Substitutions in an antibody Fv directed at a CoA-binding domain

The target is a CoA-binding domain-containing protein from Candidatus Komeilibacteria, possibly a single domain of it. The site comprises two helical stretches and neighbouring loops. All structures and outcomes here come from computation, and none has been tested by experiment.

Target sequence: MNIAVVGASNNPDKYGNTIVRHLLADGHTVYPVNPKEKIILGSPCYRKVGDIESNVDVVDIVVPPKITLKVLRHIRSLGRLNVWIQPGAESRDVISYLERHSDDFGIITYNQCIMTSLDRVYPNAVTA

Starting Fv: VH: EVQLQESGPSLVKPSQTLSLTCSVTGDSSRGKFWSWIRKFPGNKLEYMGYILIYGGTSYHPSLKSRISITRDTSKNQHYLQLSSVTTEDTATYYCANGNMIYWGEGTLVTVSA VL: DIVLTQSPATLSVTPGDSVSLSCRASQSVTFILHWYQQKSHESPRLLIKYATNLLSGIPSRFSGSGSGTDFTLSINSVETEDFGMYFCQQSNRALLTFGGGTKLEIK

Folding the sequences together gives this model.
């Protein structure tokens, strides 16, 4: 799968680092998104999801809830993208926003980690 | 499906550089992450390090001064070099993919005078 | 560095027995712990990823539990093909580490 990770990090103690490593280890194409970095784990890093010219199968969101809302508003302008809200990136406001605007997204996933649950939500996902 | 195979010398003298090749066959278009692991006598496993498709590496801290993992994507190969070997480096060496579902058969390397 | 301590070192059982193998981490690895089997003259085989997720093709008699620092691999009704070495492995940190292994052998 082609996966954008918003909140990707070079800090090995951060969830955004662990997620990118594990998605790469499973053979996925990962587009790291972090406005403060140019390279994440050797991969070109994007400032925002809209800068990714290739197809994105799902946007995985690993940022604080207030930033999650900003990212979701940006993603709505890009078409009906699939979104995955990681534990810790969601809040009542985030969930309410997704419910109000659900027609503007594809598959919406939350309350579960992409590392453990990707294959259940996307059963045809590519593994290496 | 992916198949991995290690190759290189089975005997290396102390102080020399151990050099191994992992050849990847099958559908390698999904490979983003390649690992080297070794198993010592006594069945202890050590993760040595990895290389990412974009060239980033990570190494075991105890090996960091002696280890190099490199790749040649045009040949579907990745390489392990371990310099200044001692008898303590005698082990079976494996290459594996990133999630370690696919492993090579392993190759025994003996470090002996 | 995260040290994984497996116990017991050796477990002798008769086919049909149910067993539990322990893996204890020196610091929390959350849920990011995996279990491998290695039989004689074979490469390691991934059984369980992320503490509880059984890989496709692995018999349902295998199961995993635990989180944080304490993890268990359970085998209900051991079969003759189950004898061999079992390793836990964490990938919560960039440095991946393995446990010392448990040998499952016939009594």
């Amino acid at each position: 799968m082609n996966i954008a990770v918003v909140g990707a990090s070079n800090n090995p103690d951060k969830y955004g680092n662990t997620i990118v490593r594990h998605l790469l280890a499973d053979g996925h194409t990962v587009y790291p998104v972090n406005p403060k970095e140019k390279i994440i784990l050797g991969s070109p890093c994007y400032r925002k999801v809209g800068d990714i010219e290739s197809n994105v199968d799902v946007v995985d969101i690993v940022v604080p809830p207030k930033i999650t809302l900003k990212v979701l508003r940006h993603i709505r302008s890009l078409g009906r993208l699939n979104v995955w809200i990681q534990p810790g990136a969601e809040s009542r406001d985030v969930i309410s926003y997704l419910e109000r605007h659900s027609d503007d997204f594809g598959i919406i996933t939350y309350n579960q980690c992409i590392m453990t649950s990707l294959d259940r939500v996307y059963p045809n996902a590519v593994t290496a | 499906e992916v198949q991995l195979q290690e190759s290189g010398p089975s005997l290396v003298k102390p102080s020399q550089t151990l050099s191994l090749t992992c050849s990847v066959t099958g559908d390698s278009s999904r490979g983003k992450f390649w690992s080297w692991i070794r198993k010592f006598p006594g069945n202890k496993l050590e993760y040595m390090g990895y290389i990412l498709i974009y060239g980033g590496t990570s190494y075991h801290p105890s090996l960091k001064s002696r280890i190099s993992i490199t790749r040649d994507t045009s040949k579907n190969q990745h390489y392990l070099q371990l310099s200044s070997v001692t008898t303590e480096d005698t082990a079976t060496y494996y290459c594996a993919n990133g999630n370690m579902i696919y492993w090579g058969e392993g190759t025994l390397v003996t470090v002996s005078a | 560095d995260i040290v994984l301590t497996q116990s017991p070192a050796t477990l002798s059982v008769t086919p049909g027995d149910s067993v539990s193998l322990s893996c204890r981490a020196s610091q929390s690895v959350t849920f990011i712990l995996h279990w491998y089997q290695q039989k004689s003259h074979e490469s390691p085989r991934l059984l369980i990823k992320y503490a509880t997720n059984l890989l496709s093709g692995i018999p349902s008699r295998f199961s995993g539990s635990g989180s944080g620092t304490d993890f268990t691999l359970s085998i209900n009704s051991v079969e003759t093909e189950d004898f061999g070495m079992y390793f836990c492995q964490q990938s919560n940190r960039a440095l991946l580490t393995f446990g010392g292994g448990t040998k499952l052998e016939i009594k």

Numbering is sequential along each chain. Initially, the heavy chain meets the target around L24 to H28, L41 to S43 and the C-terminus, while the light chain meets D13, R21, H22 and the region of M115. Each mutant is made from and compared with the reference, the best design so far.

The mutant with light-chain N92I and L96Y, both in CDR-L3, is a better predicted binder and becomes the reference. The backbone at position 92 keeps its hydrogen bond to target R21 and adds one to target T18. Light-chain Y96, like the leucine, only grazes R21, but heavy-chain F33 and Y50 now lie against that arginine. Aromatic rings suit its long, flat-ended side chain, so closer enclosure may explain the gain.

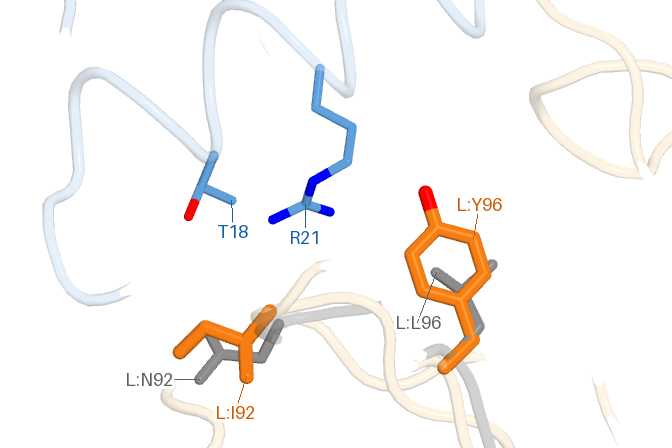
Light-chain N92I and L96Y near target T18 and R21, with old side chains in gray, new ones in orange and target residues in blue. Dashes in these pictures mark polar contacts in a single prediction; only those that persist from model to model count as bonds in the text.

Heavy-chain D27E with light-chain S91Y and I92L underperforms in silico. Heavy-chain position 27 has no stable contact with either acid. Light-chain Y91 rests against target H22 but loses the serine's side-chain hydrogen bond to it and the backbone bond to target R21, while light-chain L92 loses the bond to target T18. Added bulk apparently compensates poorly for these polar contacts.

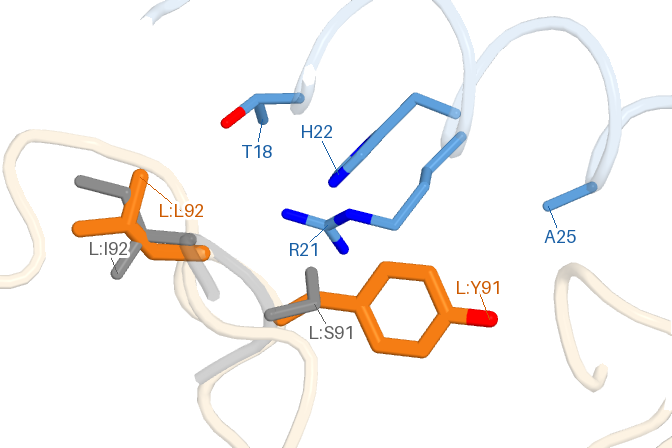
Light-chain S91Y and I92L with target T18, R21, H22 and A25.

With heavy-chain L52I and G98L, the Fv is far less likely to bind, by the model, and no reliable complex emerges. In the reference, L52 of CDR-H2 makes a hydrophobic contact with target L41, and G98 of CDR-H3 skims target A25. Altered branching or crowding at the glycine could be responsible.

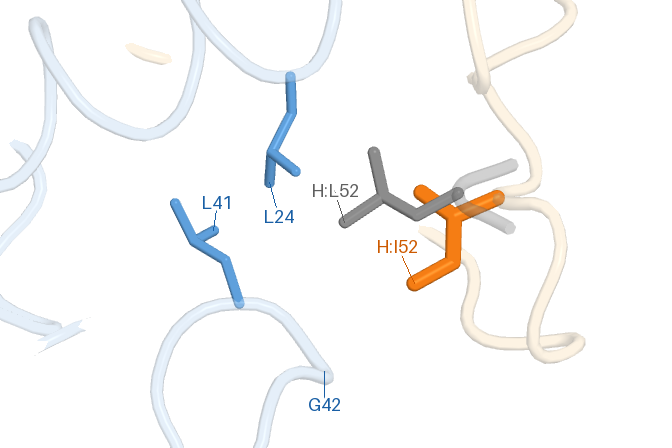
Heavy-chain L52I beside target L24, L41 and G42.

Pairing heavy-chain G98L with light-chain R93N gives a much poorer predicted binder. The neutral asparagine cannot keep the arginine's salt bridge to target D13. The leucine presses against target A25, but heavy-chain F33 loses contact with target R21 and A25, and heavy-chain K32 with target G27, suggesting that it displaces its neighbours.

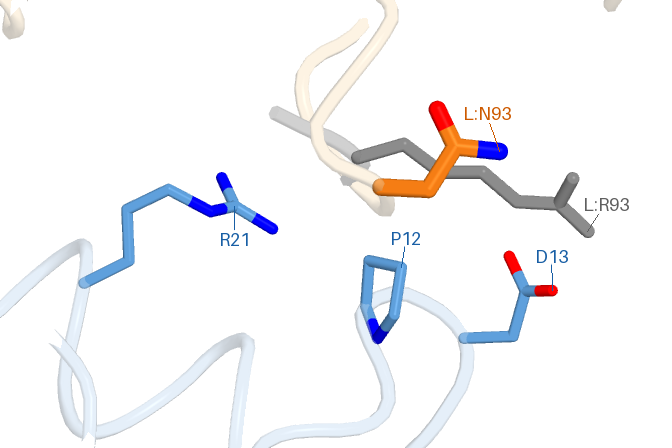
Light-chain R93N with target P12, D13 and R21.

Light-chain N53I with A94E outperforms the reference in silico and replaces it. In CDR-L2, I53 exchanges a hydrogen bond to the backbone of target T116 for packing against that residue, and heavy-chain N99 gains contact with target A25. Light-chain E94 lies at the fringe of target N17, R21 and L41. Its charge may complement R21, although no salt bridge appears, and neither substitution can be credited alone.

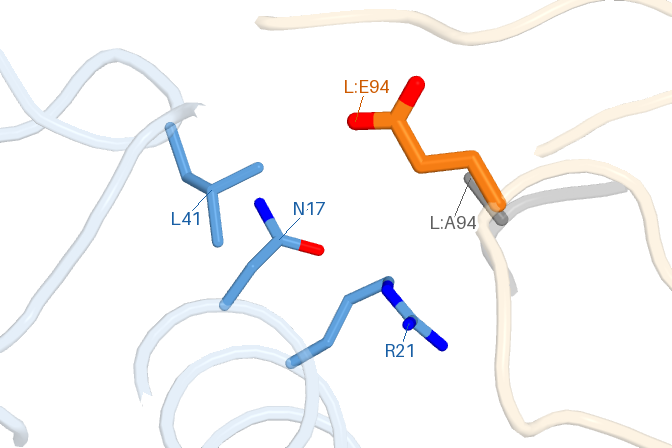
Light-chain A94E near target N17, R21 and L41.

The heavy-chain combination F33W, L52G and Y54K is a far poorer predicted binder, with no dependable placement on the target. The reference uses F33 to cover target R21, L24 and A25, L52 to meet target L41, and Y54 to lie over target G42 and S43. Enlarging the first ring, removing the leucine side chain and introducing a charge plausibly spoil this largely nonpolar fit.

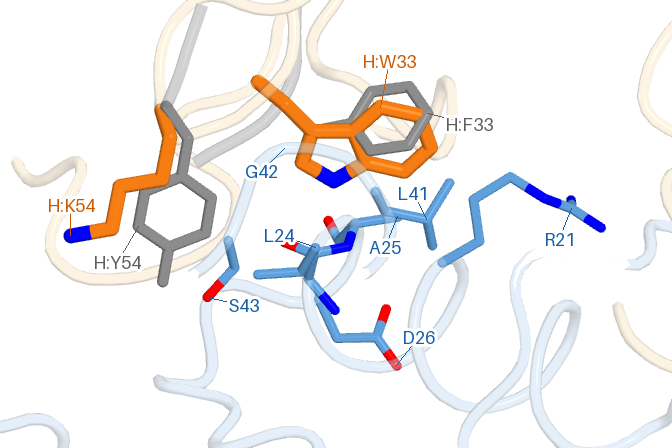
Heavy-chain Y54K and F33W, overlaid on the earlier design's pose, with target R21, L24, A25, G42 and S43.

Heavy-chain Y50Q with light-chain F31H and Y96D underperforms severely in silico, and the binding mode is uncertain. Both tyrosines engage target R21 in the reference, the heavy-chain one by packing and the light-chain one, by this stage, through a hydrogen bond. Light-chain F31, in CDR-L1, sits against target Y15, C113, M115 and T116, a patch that probably suits the more polar histidine less well.

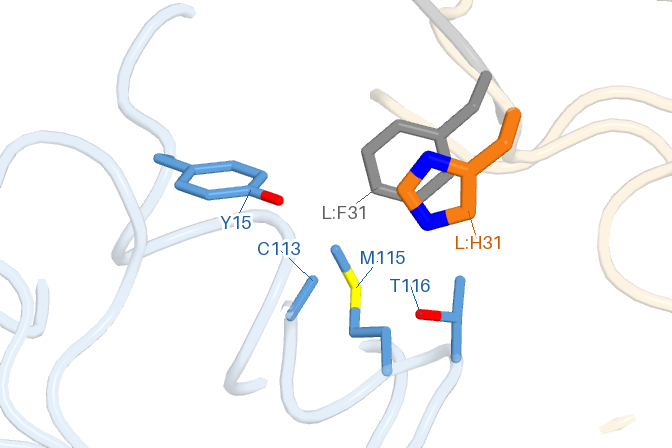
Light-chain F31H with target Y15, C113, M115 and T116.

Heavy-chain Y54G and G98A make the Fv less likely to bind, by the model. Without the ring, position 54 hardly reaches target G42 and S43, and A98 adds no firm contact with target A25. Heavy-chain L52 takes up contact with target L24 as heavy-chain F33 loses it, and light-chain E94 reaches target P12, evidently without making up the loss.

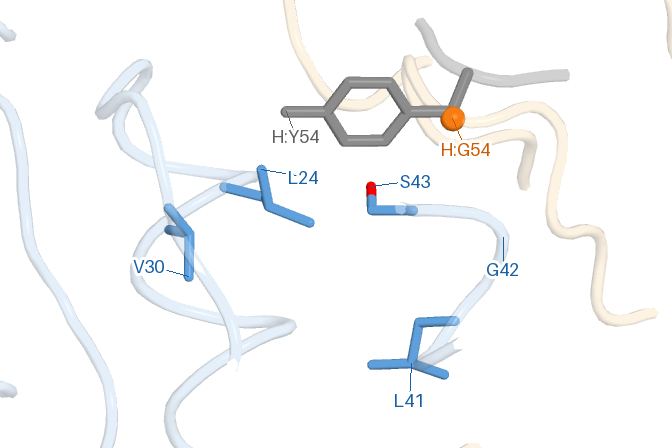
Heavy-chain Y54G near target L24, L41, G42 and S43.

A poorer predicted binder results from heavy-chain R30S and Y50E with light-chain S91Q. Heavy-chain position 30 has little contact to lose, and E50 forms a salt bridge with target R21. However, light-chain Q91, like the earlier tyrosine, lacks the serine's side-chain bond to target H22, and the backbones of light-chain positions 91 and 92 both release R21. Heavy-chain L52 also leaves target L41. The new charge pair seems insufficient to offset this.

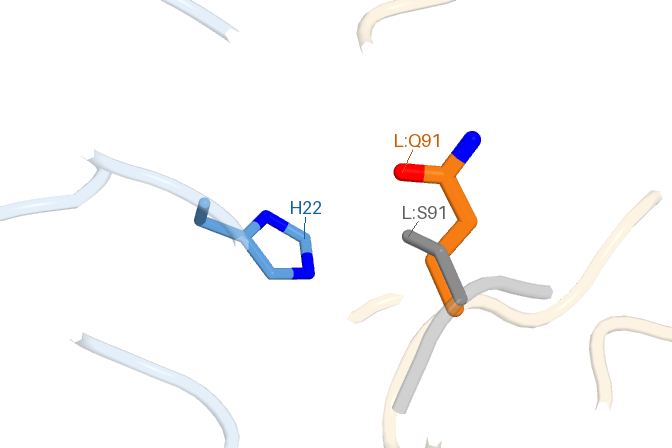
Light-chain S91Q beside target H22.

Heavy-chain K32R with light-chain I92V and Y96W falls far below the reference in silico. In CDR-H1, R32 trades contact with target H28 for a hydrogen bond to target T29. Light-chain V92 and W96 both lose hydrogen bonds to target R21, the tryptophan lacking tyrosine's hydroxyl. A looser hold on R21 is a likely cause.

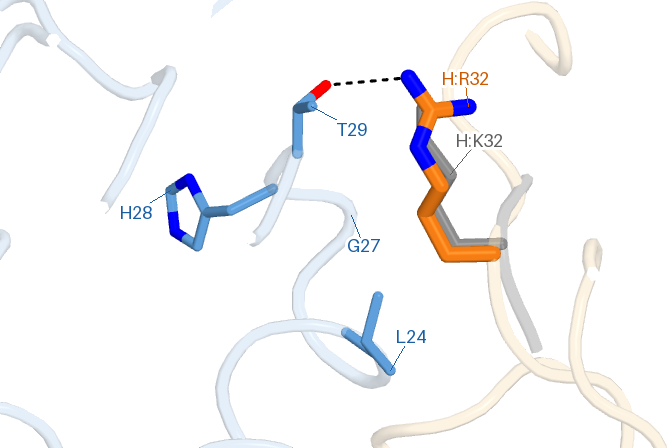
Heavy-chain K32R with target L24, G27, H28 and T29.

The mutant carrying heavy-chain F33M, G98A and I101V is much less likely to bind, by the model. M33 retains target R21 and A25 but not L24, and position 101 stays off the interface. A98 now touches A25, while heavy-chain N99 loses its backbone hydrogen bond to that residue, perhaps because even a methyl group disturbs the loop's approach.

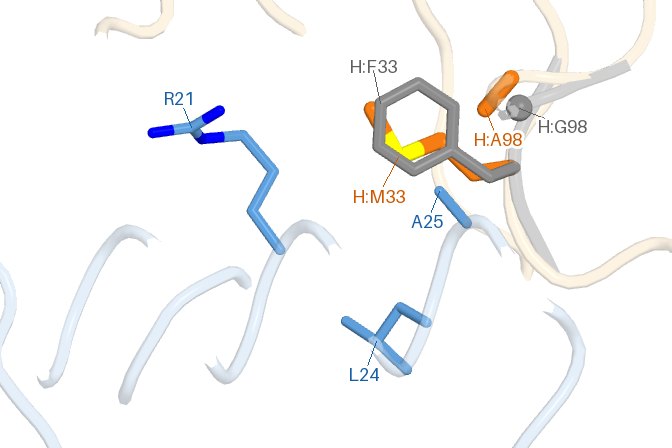
Heavy-chain F33M and G98A with target R21, L24 and A25.

Light-chain Y50S and E94W yield a markedly poorer predicted binder. The tyrosine hydrogen-bonds to target H22 and fills the space beside H22, M115 and T116, which serine is too short to do. Light-chain F31 and I53 also lose target M115 and T116, respectively, although light-chain I32 gains M115. Light-chain W94 only brushes target P12 and R21, so its bulk appears to return little.

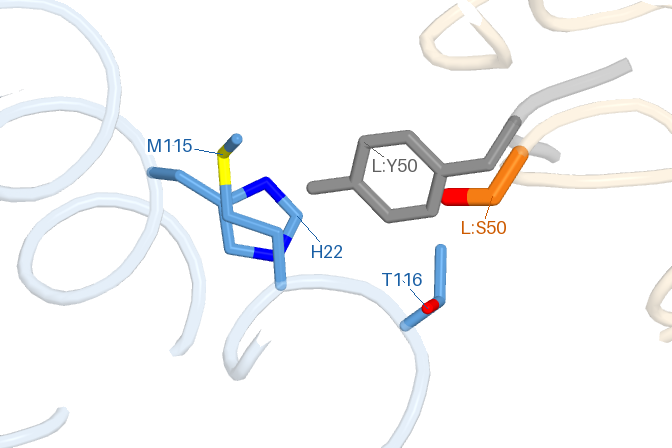
Light-chain Y50S with target H22, M115 and T116.

Heavy-chain K32R, F33M and I53P together outperform the reference in silico and are carried forward. R32 gives up target L24 and H28 but hydrogen-bonds to the backbone of target G27. M33 leaves target R21 while keeping L24 and A25. P53 adds a nonpolar contact with L24 that the isoleucine lacked, and may stiffen CDR-H2. K32R and F33M each occur in much poorer mutants, so the proline or the combination may matter, but nothing isolates either effect.

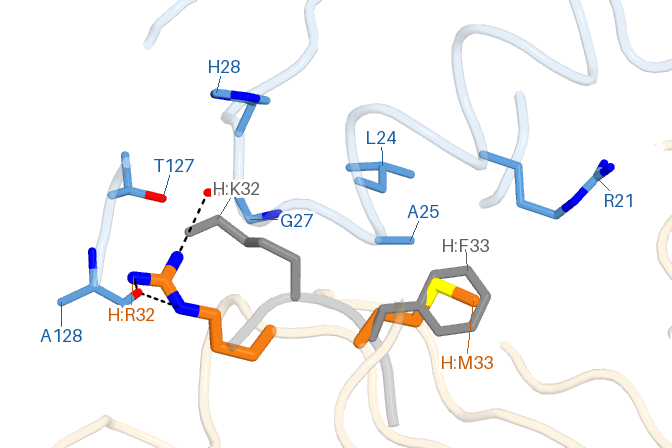
Heavy-chain K32R and F33M near target R21, L24, A25, G27 and H28.

Light-chain F31V, I32R and Y96G produce a far poorer predicted binder whose position cannot be modelled with confidence. Valine offers less surface to the target patch around Y15 and M115, arginine brings bulk and charge close to target T18, H22 and M115, and glycine removes the ring and hydroxyl that engage target R21. Any of these could contribute.

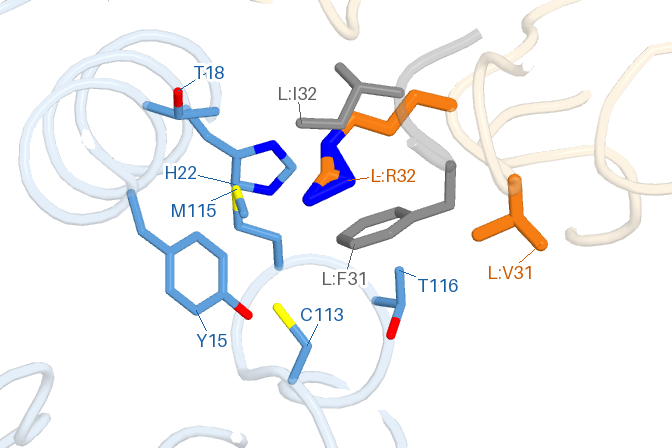
Light-chain I32R and F31V with target Y15, T18, H22, C113, M115 and T116.

The best design overall carries heavy-chain K32R, F33M and I53P with light-chain N53I, N92I, A94E and L96Y. It is a far better predicted binder than the starting Fv, with a confidently modelled interface.

Final Fv: VH: EVQLQESGPSLVKPSQTLSLTCSVTGDSSRGRMWSWIRKFPGNKLEYMGYILPYGGTSYHPSLKSRISITRDTSKNQHYLQLSSVTTEDTATYYCANGNMIYWGEGTLVTVSA VL: DIVLTQSPATLSVTPGDSVSLSCRASQSVTFILHWYQQKSHESPRLLIKYATILLSGIPSRFSGSGSGTDFTLSINSVETEDFGMYFCQQSIRELYTFGGGTKLEIK

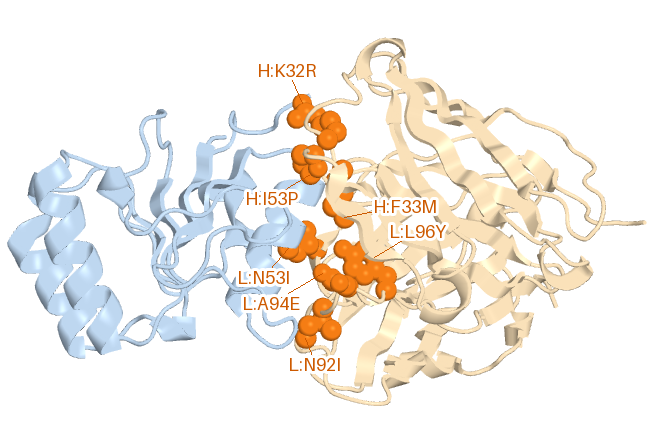
The final complex, with the target in pale blue, the Fv in pale orange and side chains that differ from the start as orange spheres.

The predictions favor surrounding target R21 with tyrosines at heavy-chain 50 and light-chain 96 and with backbone hydrogen bonds from light-chain S91 and I92. Target H22 is best served by the hydroxyls of light-chain S91 and Y50, and target D13 by the positive charge of light-chain R93. Nonpolar or aromatic side chains suit the flanks: light-chain F31 and I53 around target M115 and T116, heavy-chain M33 and P53 at target L24, and heavy-chain L52 and Y54 along target L41 to S43. Heavy-chain R32 and N99 supply hydrogen bonds to target A25 through G27. The models disfavor any tested side chain at heavy-chain G98, enlargement of light-chain S91, and small or polar replacements for the contacting rings, although each was tested only alongside other substitutions.